Target: Zn-ribbon domain-containing OB-fold protein

Target sequence: MFTRDAFVGWLQEKKLMGARCGKCGQVYLPPRPYCPSCRSSEMEWHELSGRGEVAAFTAVHVAPTFMEKQGFGRGKPYATAVVRLQEGPGISARLVGVDAARPEEIKVGTQVEVDFLEVEAEGGKQVDLAFRPAT

Starting antibody Fv, numbered sequentially along each chain (H: heavy, L: light; target residues unprefixed): VH: EVQLVESGGGLVQPGGSLRLSCAASGFAFDFADDSWVRQAPGKGLEWVSLIYYIGGNTYYADSVKGRFTISRDNSKNTLYLQMNSLRAEDTAVYYCARDLWWIVFEYSIVWGQGTLVTVSS VL: DIQMTQSPSSLSASVGDRVTITCQASQDIDDYLNWYQQKPGKAPKLLIYDASHLKTGVPSRFSGSGSGTDFTFTISSLQPEDIATYYCQQDYTVYLTFGQGTKVEIK

Backbone model:
Amino acid sequence: MFTRDAFVGWLQEKKLMGARCGKCGQVYLPPRPYCPSCRSSEMEWHELSGRGEVAAFTAVHVAPTFMEKQGFGRGKPYATAVVRLQEGPGISARLVGVDAARPEEIKVGTQVEVDFLEVEAEGGKQVDLAFRPAT
Amino acid sequence: EVQLVESGGGLVQPGGSLRLSCAASGFAFDFADDSWVRQAPGKGLEWVSLIYYIGGNTYYADSVKGRFTISRDNSKNTLYLQMNSLRAEDTAVYYCARDLWWIVFEYSIVWGQGTLVTVSS
Amino acid sequence: DIQMTQSPSSLSASVGDRVTITCQASQDIDDYLNWYQQKPGKAPKLLIYDASHLKTGVPSRFSGSGSGTDFTFTISSLQPEDIATYYCQQDYTVYLTFGQGTKVEIK
Repeated sequence: MFTRDAFVGWLQEKKLMGARCGKCGQVYLPPRPYCPSCRSSEMEWHELSGRGEVAAFTAVHVAPTFMEKQGFGRGKPYATAVVRLQEGPGISARLVGVDAARPEEIKVGTQVEVDFLEVEAEGGKQVDLAFRPAT
Repeated sequence: EVQLVESGGGLVQPGGSLRLSCAASGFAFDFADDSWVRQAPGKGLEWVSLIYYIGGNTYYADSVKGRFTISRDNSKNTLYLQMNSLRAEDTAVYYCARDLWWIVFEYSIVWGQGTLVTVSS
Repeated sequence: DIQMTQSPSSLSASVGDRVTITCQASQDIDDYLNWYQQKPGKAPKLLIYDASHLKTGVPSRFSGSGSGTDFTFTISSLQPEDIATYYCQQDYTVYLTFGQGTKVEIK
């Protein structure tokens, strides 16, 4: 099943998974049960490299409740980015390893790699998707 | 924050043409799937067209196929609907919607405010 | 094309009542079903995605269940602000079809 729940489940195993068409090879995010390109239903889970580049970013100064519980808010901003993965799809996630208080120092085109963050949440610890500048 | 603003609606005669625009503000996105959805006065929502970000494939409801063309200019972050051979039954409020499934924990879709198209003699 | 059939097409209920709306797909769509609320003159608002996931900020009195072909949307205790038309919508395929809608009124 190529559901959002299944994708989040793979993240808990620290795997960034897309759906790959078994017929034409196109990789999709979000995961899809049908290939939009060739209409095949032969879709398979495909582990993405986790490498890409920053396509867009934002510094968030007014945090939602779950981010406030992690210590973010006024005076302690965090960054999010849209990442263009090397396989073609895009995805948004936190951008870590950057100074969100100085957004002018963050650059579109920055090479990044996936960083699976362990965070405290209701129901125990969970894994959140993030990206960091590649070394 | 992504916001969508439709424009280009108005009154047009049957057989005429009209081009709708949907300007997105916020992040410039190559990575959104975009749709047009319409609602005739007093009626339900009817999906009209979709364009995928991967591959640029386009899809149409049978009621508009061959008459409407969806397109997107990523450099202008603008979605278009070219409507030709308009009929009275095309009278509706037209919404654009952008699927921003990038937040891992939650589906995200943004709708515009709608633009009215009236096809009448 | 996947056809989505909603029932009922309209209903009236009292404040505090439990309201149930059903949606049937013409084929198996797994859990690729969304529920929208629309008030007059406004764009649709997503309440529930993937059949059962409540969108952040949506009151907990709203819920969804089902998979495959049969889906249920429930308001556990109807409030005056819930007067609206509700739509199911499948996104299993590229043809993003809506149900015909259910108008909910207070009697």

All structures and effects on binding reported here are computed predictions, not measurements.

## Mutant 1: CDR-H1 and CDR-L3

H:F31→Y + L:Y92→F gave weaker predicted binding than the starting design. H:F31 had rested against V82, R84, P89 and G90. The tyrosine lost P89, and the neighboring H:D30 lost its salt bridge to R84. Removing the hydroxyl from L:Y92 preserved contact with P33 but not Y34. Either replacement could have been responsible.

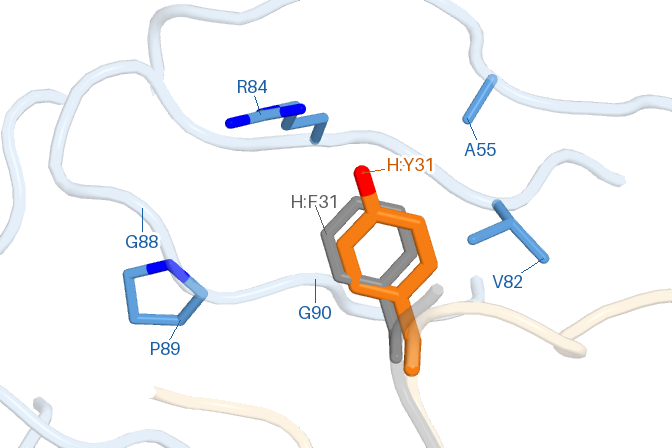
H:F31→Y near V82, R84, P89 and G90, with the old side chain gray, the new one orange and target residues blue. Here and below, any dashes link polar atoms that lie close in one sampled model; the text follows the consensus of the predictions, so the two can differ.

## Mutant 2: CDR-H2

H:Y52→R was predicted to be highly deleterious. The tyrosine had lain against R32 and P36, whereas the arginine mutant could not be placed reliably on the target. Losing the ring and bringing a positive charge near R32 were plausible causes, though the uncertain structure could not confirm either.

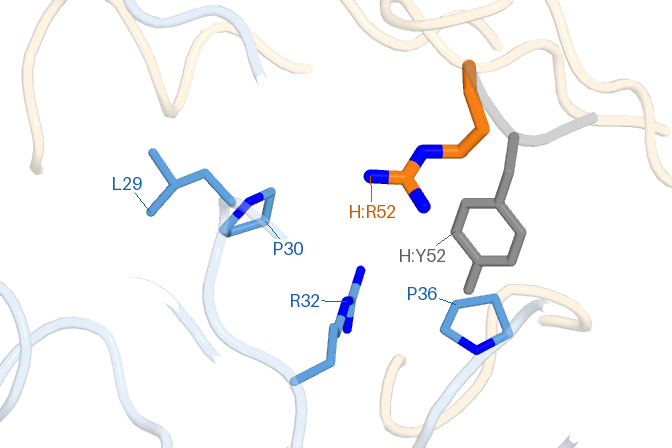
H:Y52→R with L29, P30, R32 and P36.

## Mutant 3: CDR-H1 and CDR-H3

The calculation strongly disfavored H:F31→N + H:W101→I. Asparagine retained only V82 from the patch that H:F31 had covered, and isoleucine kept P30 while giving up R4 and P31. A backbone hydrogen bond from H:W102 to S92 also disappeared. Both smaller side chains probably left surface uncovered, but their effects could not be separated.

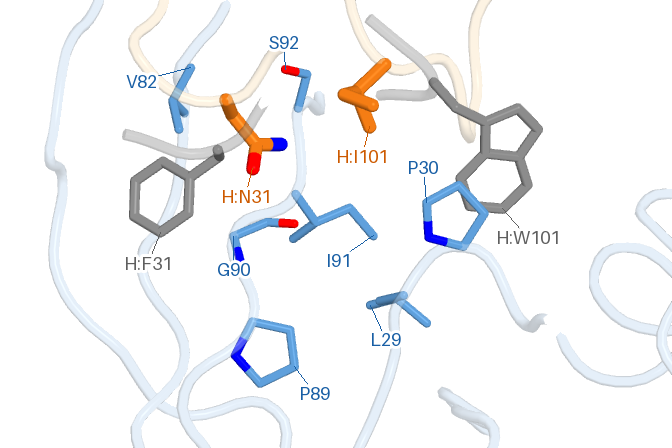
H:F31→N + H:W101→I with L29, P30, V82, P89 and G90.

## Mutant 4: CDR-H2

H:Y52→D + H:Y53→R was expected to be a weaker binder. Aspartate made no lasting contact, despite having a charge complementary to R32. Arginine touched P30 but lost the hydrogen bonds H:Y53 had made to the L29 and G90 backbones, along with its contact with P89. The antibody settled in a different position, where new contacts, including H:V104 with F66, apparently did not compensate.

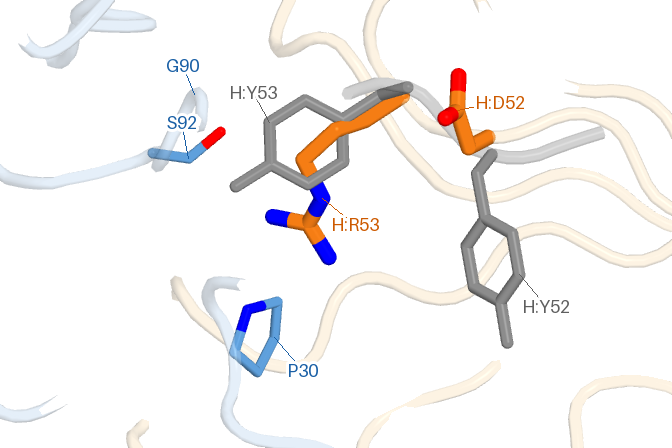
H:Y52→D + H:Y53→R with P30, G90 and S92, the old binder superimposed on the new pose.

## Mutant 5: CDR-H1 and CDR-L2

Predicted binding was much weaker with H:F31→W + L:H53→G. Although larger than phenylalanine, tryptophan reached only V82, and the antibody moved on the target. Glycine removed the side chain that had touched and hydrogen-bonded to D5. A poorly fitting indole, the missing hydrogen bond or both could have explained the result.

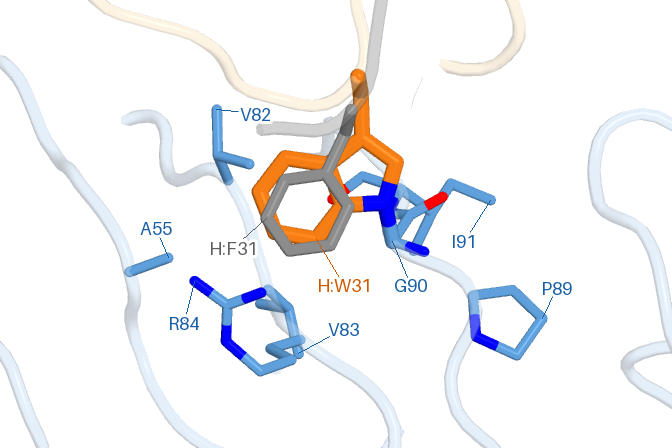
H:F31→W with V82, R84, P89 and G90.

## Mutant 6: CDR-H2

H:Y52→F + H:G55→K was predicted to be beneficial and became the working design. Phenylalanine kept R32 and P36 and added Y28, suggesting that this site needed the ring more than the hydroxyl. Lysine only grazed Q26, where glycine had made no stable contact, and nearby H:N57 gained a hydrogen bond to S37. Neither replacement could be credited alone.

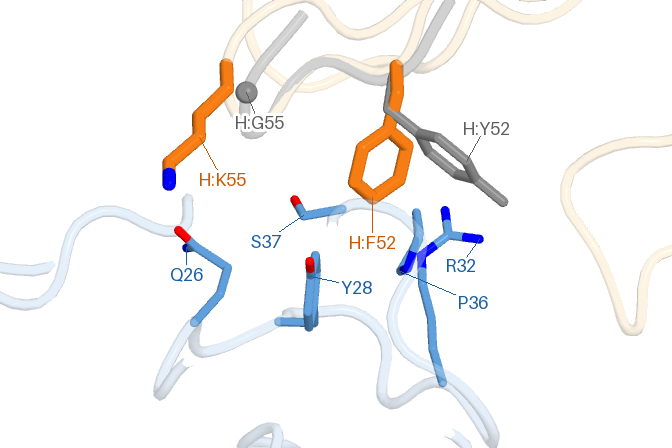
H:Y52→F + H:G55→K with Q26, Y28, R32, P36 and S37.

## Mutant 7: CDR-H1 and CDR-H3

H:F27→Y + H:F105→W was predicted to be neutral and was not kept. H:F27 had contacted A56, F57, T58 and V82, while tyrosine merely brushed A56 and T80. At H:105, contact with F66 gave way to a backbone hydrogen bond with R4. The losses and gains may have balanced out.

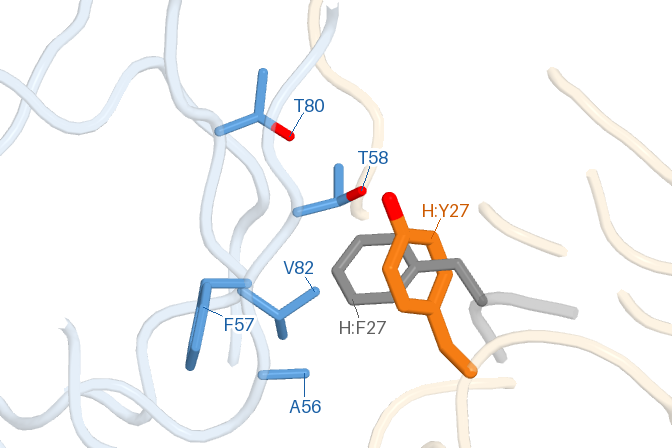
H:F27→Y with A56, F57, T58, T80 and V82.

## Mutant 8: CDR-H2

H:I54→L was predicted to be tolerated, without advantage. Leucine lay against Q26 and Y28 just as isoleucine had, so this surface seemed to accept either branching pattern in a hydrophobic side chain of that size. The working design kept isoleucine.

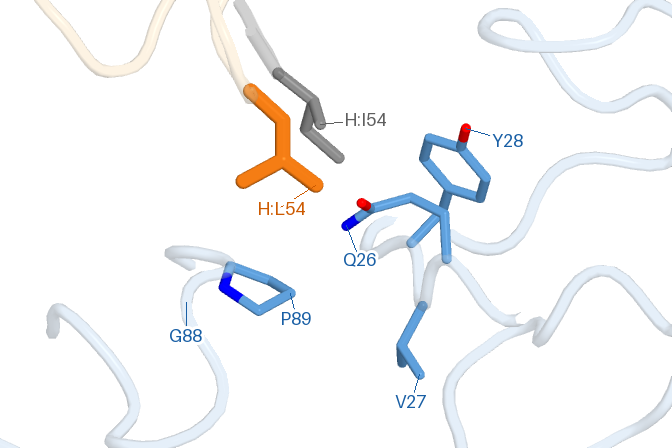
H:I54→L with Q26, Y28 and P89.

## Mutant 9: CDR-H3 and CDR-L1

The calculation favored H:W102→L + L:D30→I, and both replacements were carried forward. Tryptophan and leucine each made only marginal contact with S92 in this comparison, suggesting that the bulky indole was dispensable. L:D30 had touched M1, whereas isoleucine met P33, a reasonable partner for a nonpolar side chain. L:Y32 also gained a hydrogen bond to the P31 backbone. The visible gains were in the light chain, but neither replacement was tested separately.

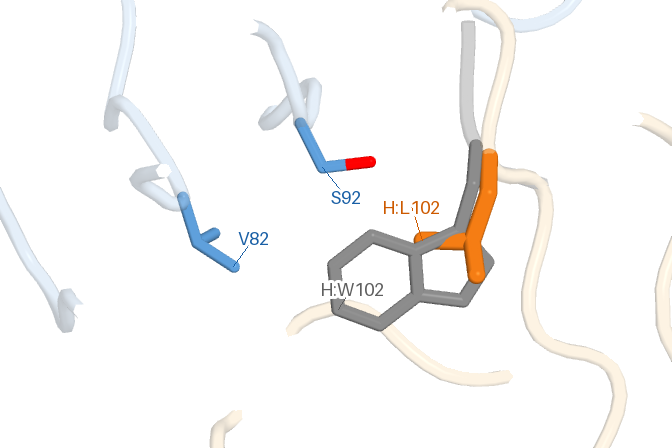
H:W102→L with V82 and S92.

## Mutant 10: CDR-H1 and CDR-H3

Predicted binding was essentially unchanged by H:F27→W + H:V104→Y, so the working design stood. H:F27 now touched only V82; tryptophan extended to A56 and T58 and hydrogen-bonded to the latter. Tyrosine, however, lost the contact H:V104 had made with A93 and found no other partner. One replacement may have offset the other, or both may have mattered little.

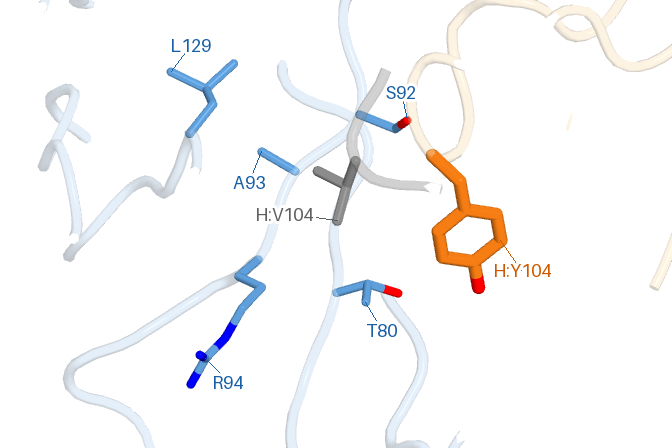
H:V104→Y with T80, S92, A93, R94 and L129.

## Mutant 11: CDR-L3

L:V94→P gave stronger predicted binding and joined the working design. Valine had touched P36 and made a backbone hydrogen bond to Y34. Proline, which has no backbone NH, instead lay against Y34. Around it, H:F52 traded Y28 for Y34, H:N57 reached P36 and H:I54 reached P89, although the H:D30 salt bridge to R84 was lost. Proline pairs well with aromatic rings and may also have stiffened the loop in a suitable shape.

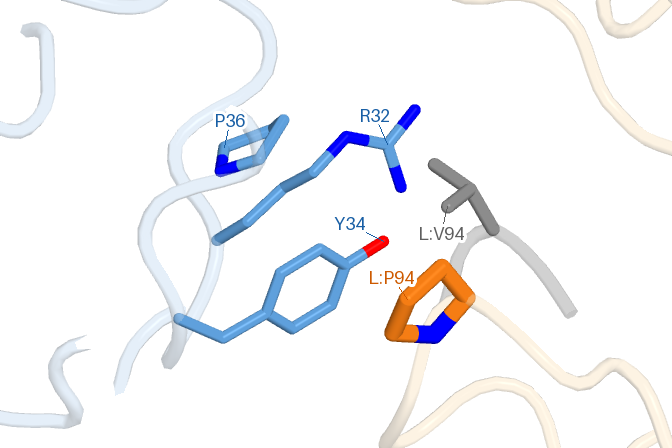
L:V94→P with R32, Y34 and P36.

## Mutant 12: CDR-H2

H:K55→N was predicted to be damaging and was dropped. Lysine had rested against Q26, while the shorter asparagine only skimmed Y28 and S37. H:F52 lost Y34, and H:N57 no longer nestled against P36 and S37. This single replacement suggested that lysine contributed in its own right, perhaps by using its long side chain to steady the loop.

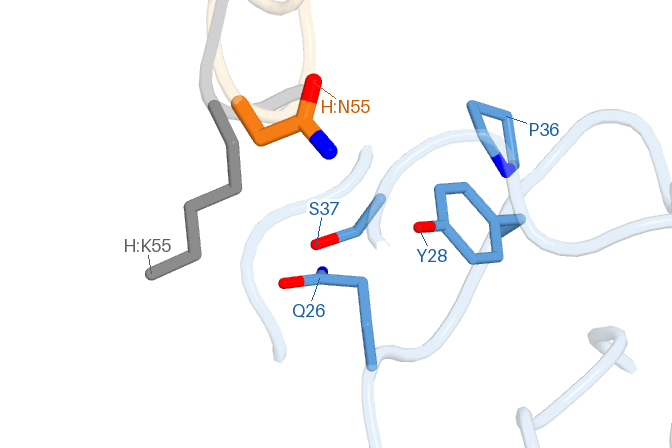
H:K55→N with Q26, Y28, P36 and S37.

## Mutant 13: CDR-H2 and CDR-L3

H:F52→L + L:Y92→L was expected to bind more weakly and was set aside. Leucine at H:52 kept P36 but lost Y34, while leucine at L:92 still contacted P33. H:I54 and H:N57 also lost contacts, and salt bridges to R84 and R4 formed without rescuing the mutant. The pattern pointed toward H:52, though the pairing left that uncertain.

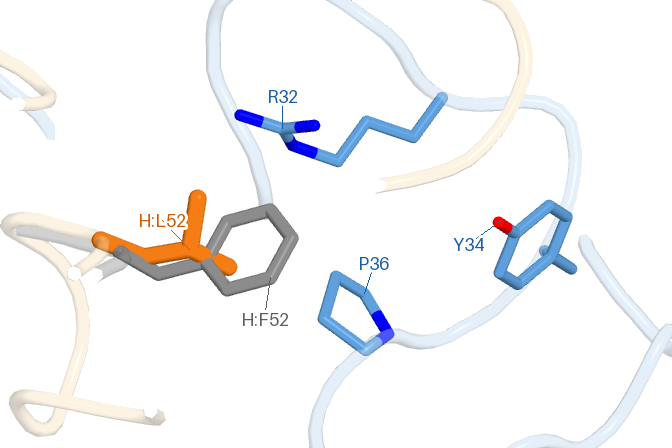
H:F52→L with R32, Y34 and P36.

## Mutant 14: CDR-H2

H:F52→S was predicted to be severely damaging and was not adopted. Serine held neither Y34 nor P36. The disruption spread along the loop: H:Y53 lost its hydrogen bond to G90, H:I54 lost P89 and H:N57 lost P36. Together with the other replacements at H:52, this suggested that an aromatic ring there helped seat CDR-H2.

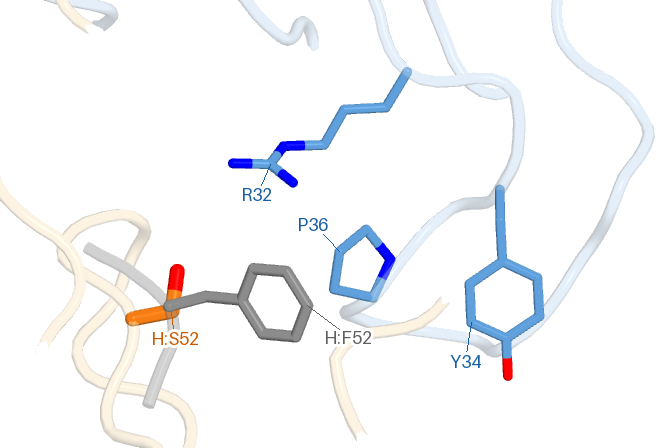
H:F52→S with R32, Y34 and P36.

## Final design

Mutant 11 was the best overall, carrying H:Y52→F + H:G55→K + H:W102→L + L:D30→I + L:V94→P. Its predicted binding was much stronger than that of the starting design, and its interface was modelled with confidence.

Final sequence: VH: EVQLVESGGGLVQPGGSLRLSCAASGFAFDFADDSWVRQAPGKGLEWVSLIFYIKGNTYYADSVKGRFTISRDNSKNTLYLQMNSLRAEDTAVYYCARDLWLIVFEYSIVWGQGTLVTVSS VL: DIQMTQSPSSLSASVGDRVTITCQASQDIIDYLNWYQQKPGKAPKLLIYDASHLKTGVPSRFSGSGSGTDFTFTISSLQPEDIATYYCQQDYTPYLTFGQGTKVEIK

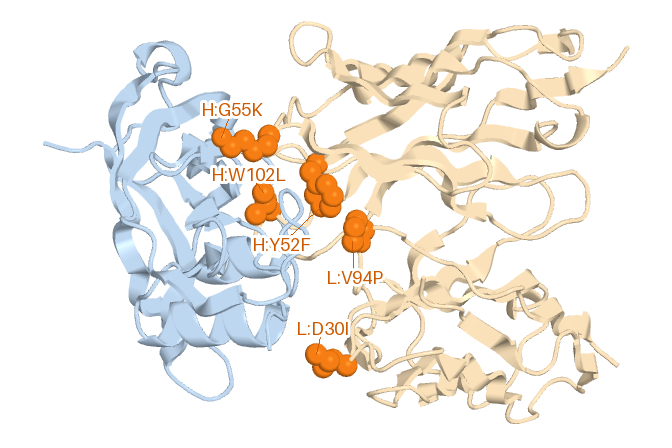
The final complex, with the target pale blue, the binder pale orange and side chains that differ from the start as orange spheres.

## What the target wants

The predictions favored ring-shaped side chains around the target's P33–P36 loop: phenylalanine at H:52 against Y34 and P36, and proline at L:94 against Y34. Nearby, they preferred lysine to asparagine at H:55, beside Q26, and accepted isoleucine or leucine at H:54.

They also supported keeping H:F31 on the V82/P89/G90 patch, H:Y53 hydrogen-bonded to the L29 and G90 backbones, H:W101 across R4, P30 and P31, and L:H53 at D5, although these were only changed in pairs. Aliphatic residues suited H:102 and L:30 together. In the final model, H:L102 covered L29, P30, G90 and I91 and paired with the S92 backbone, while H:D33 formed a salt bridge with R32.

The clearest thing to avoid was a small or charged residue at H:52. Larger aromatics at H:27, H:104 and H:105 brought no predicted gain in the pairs tried, and salt bridges to R4 or R84 did not make up for a loosened CDR-H2.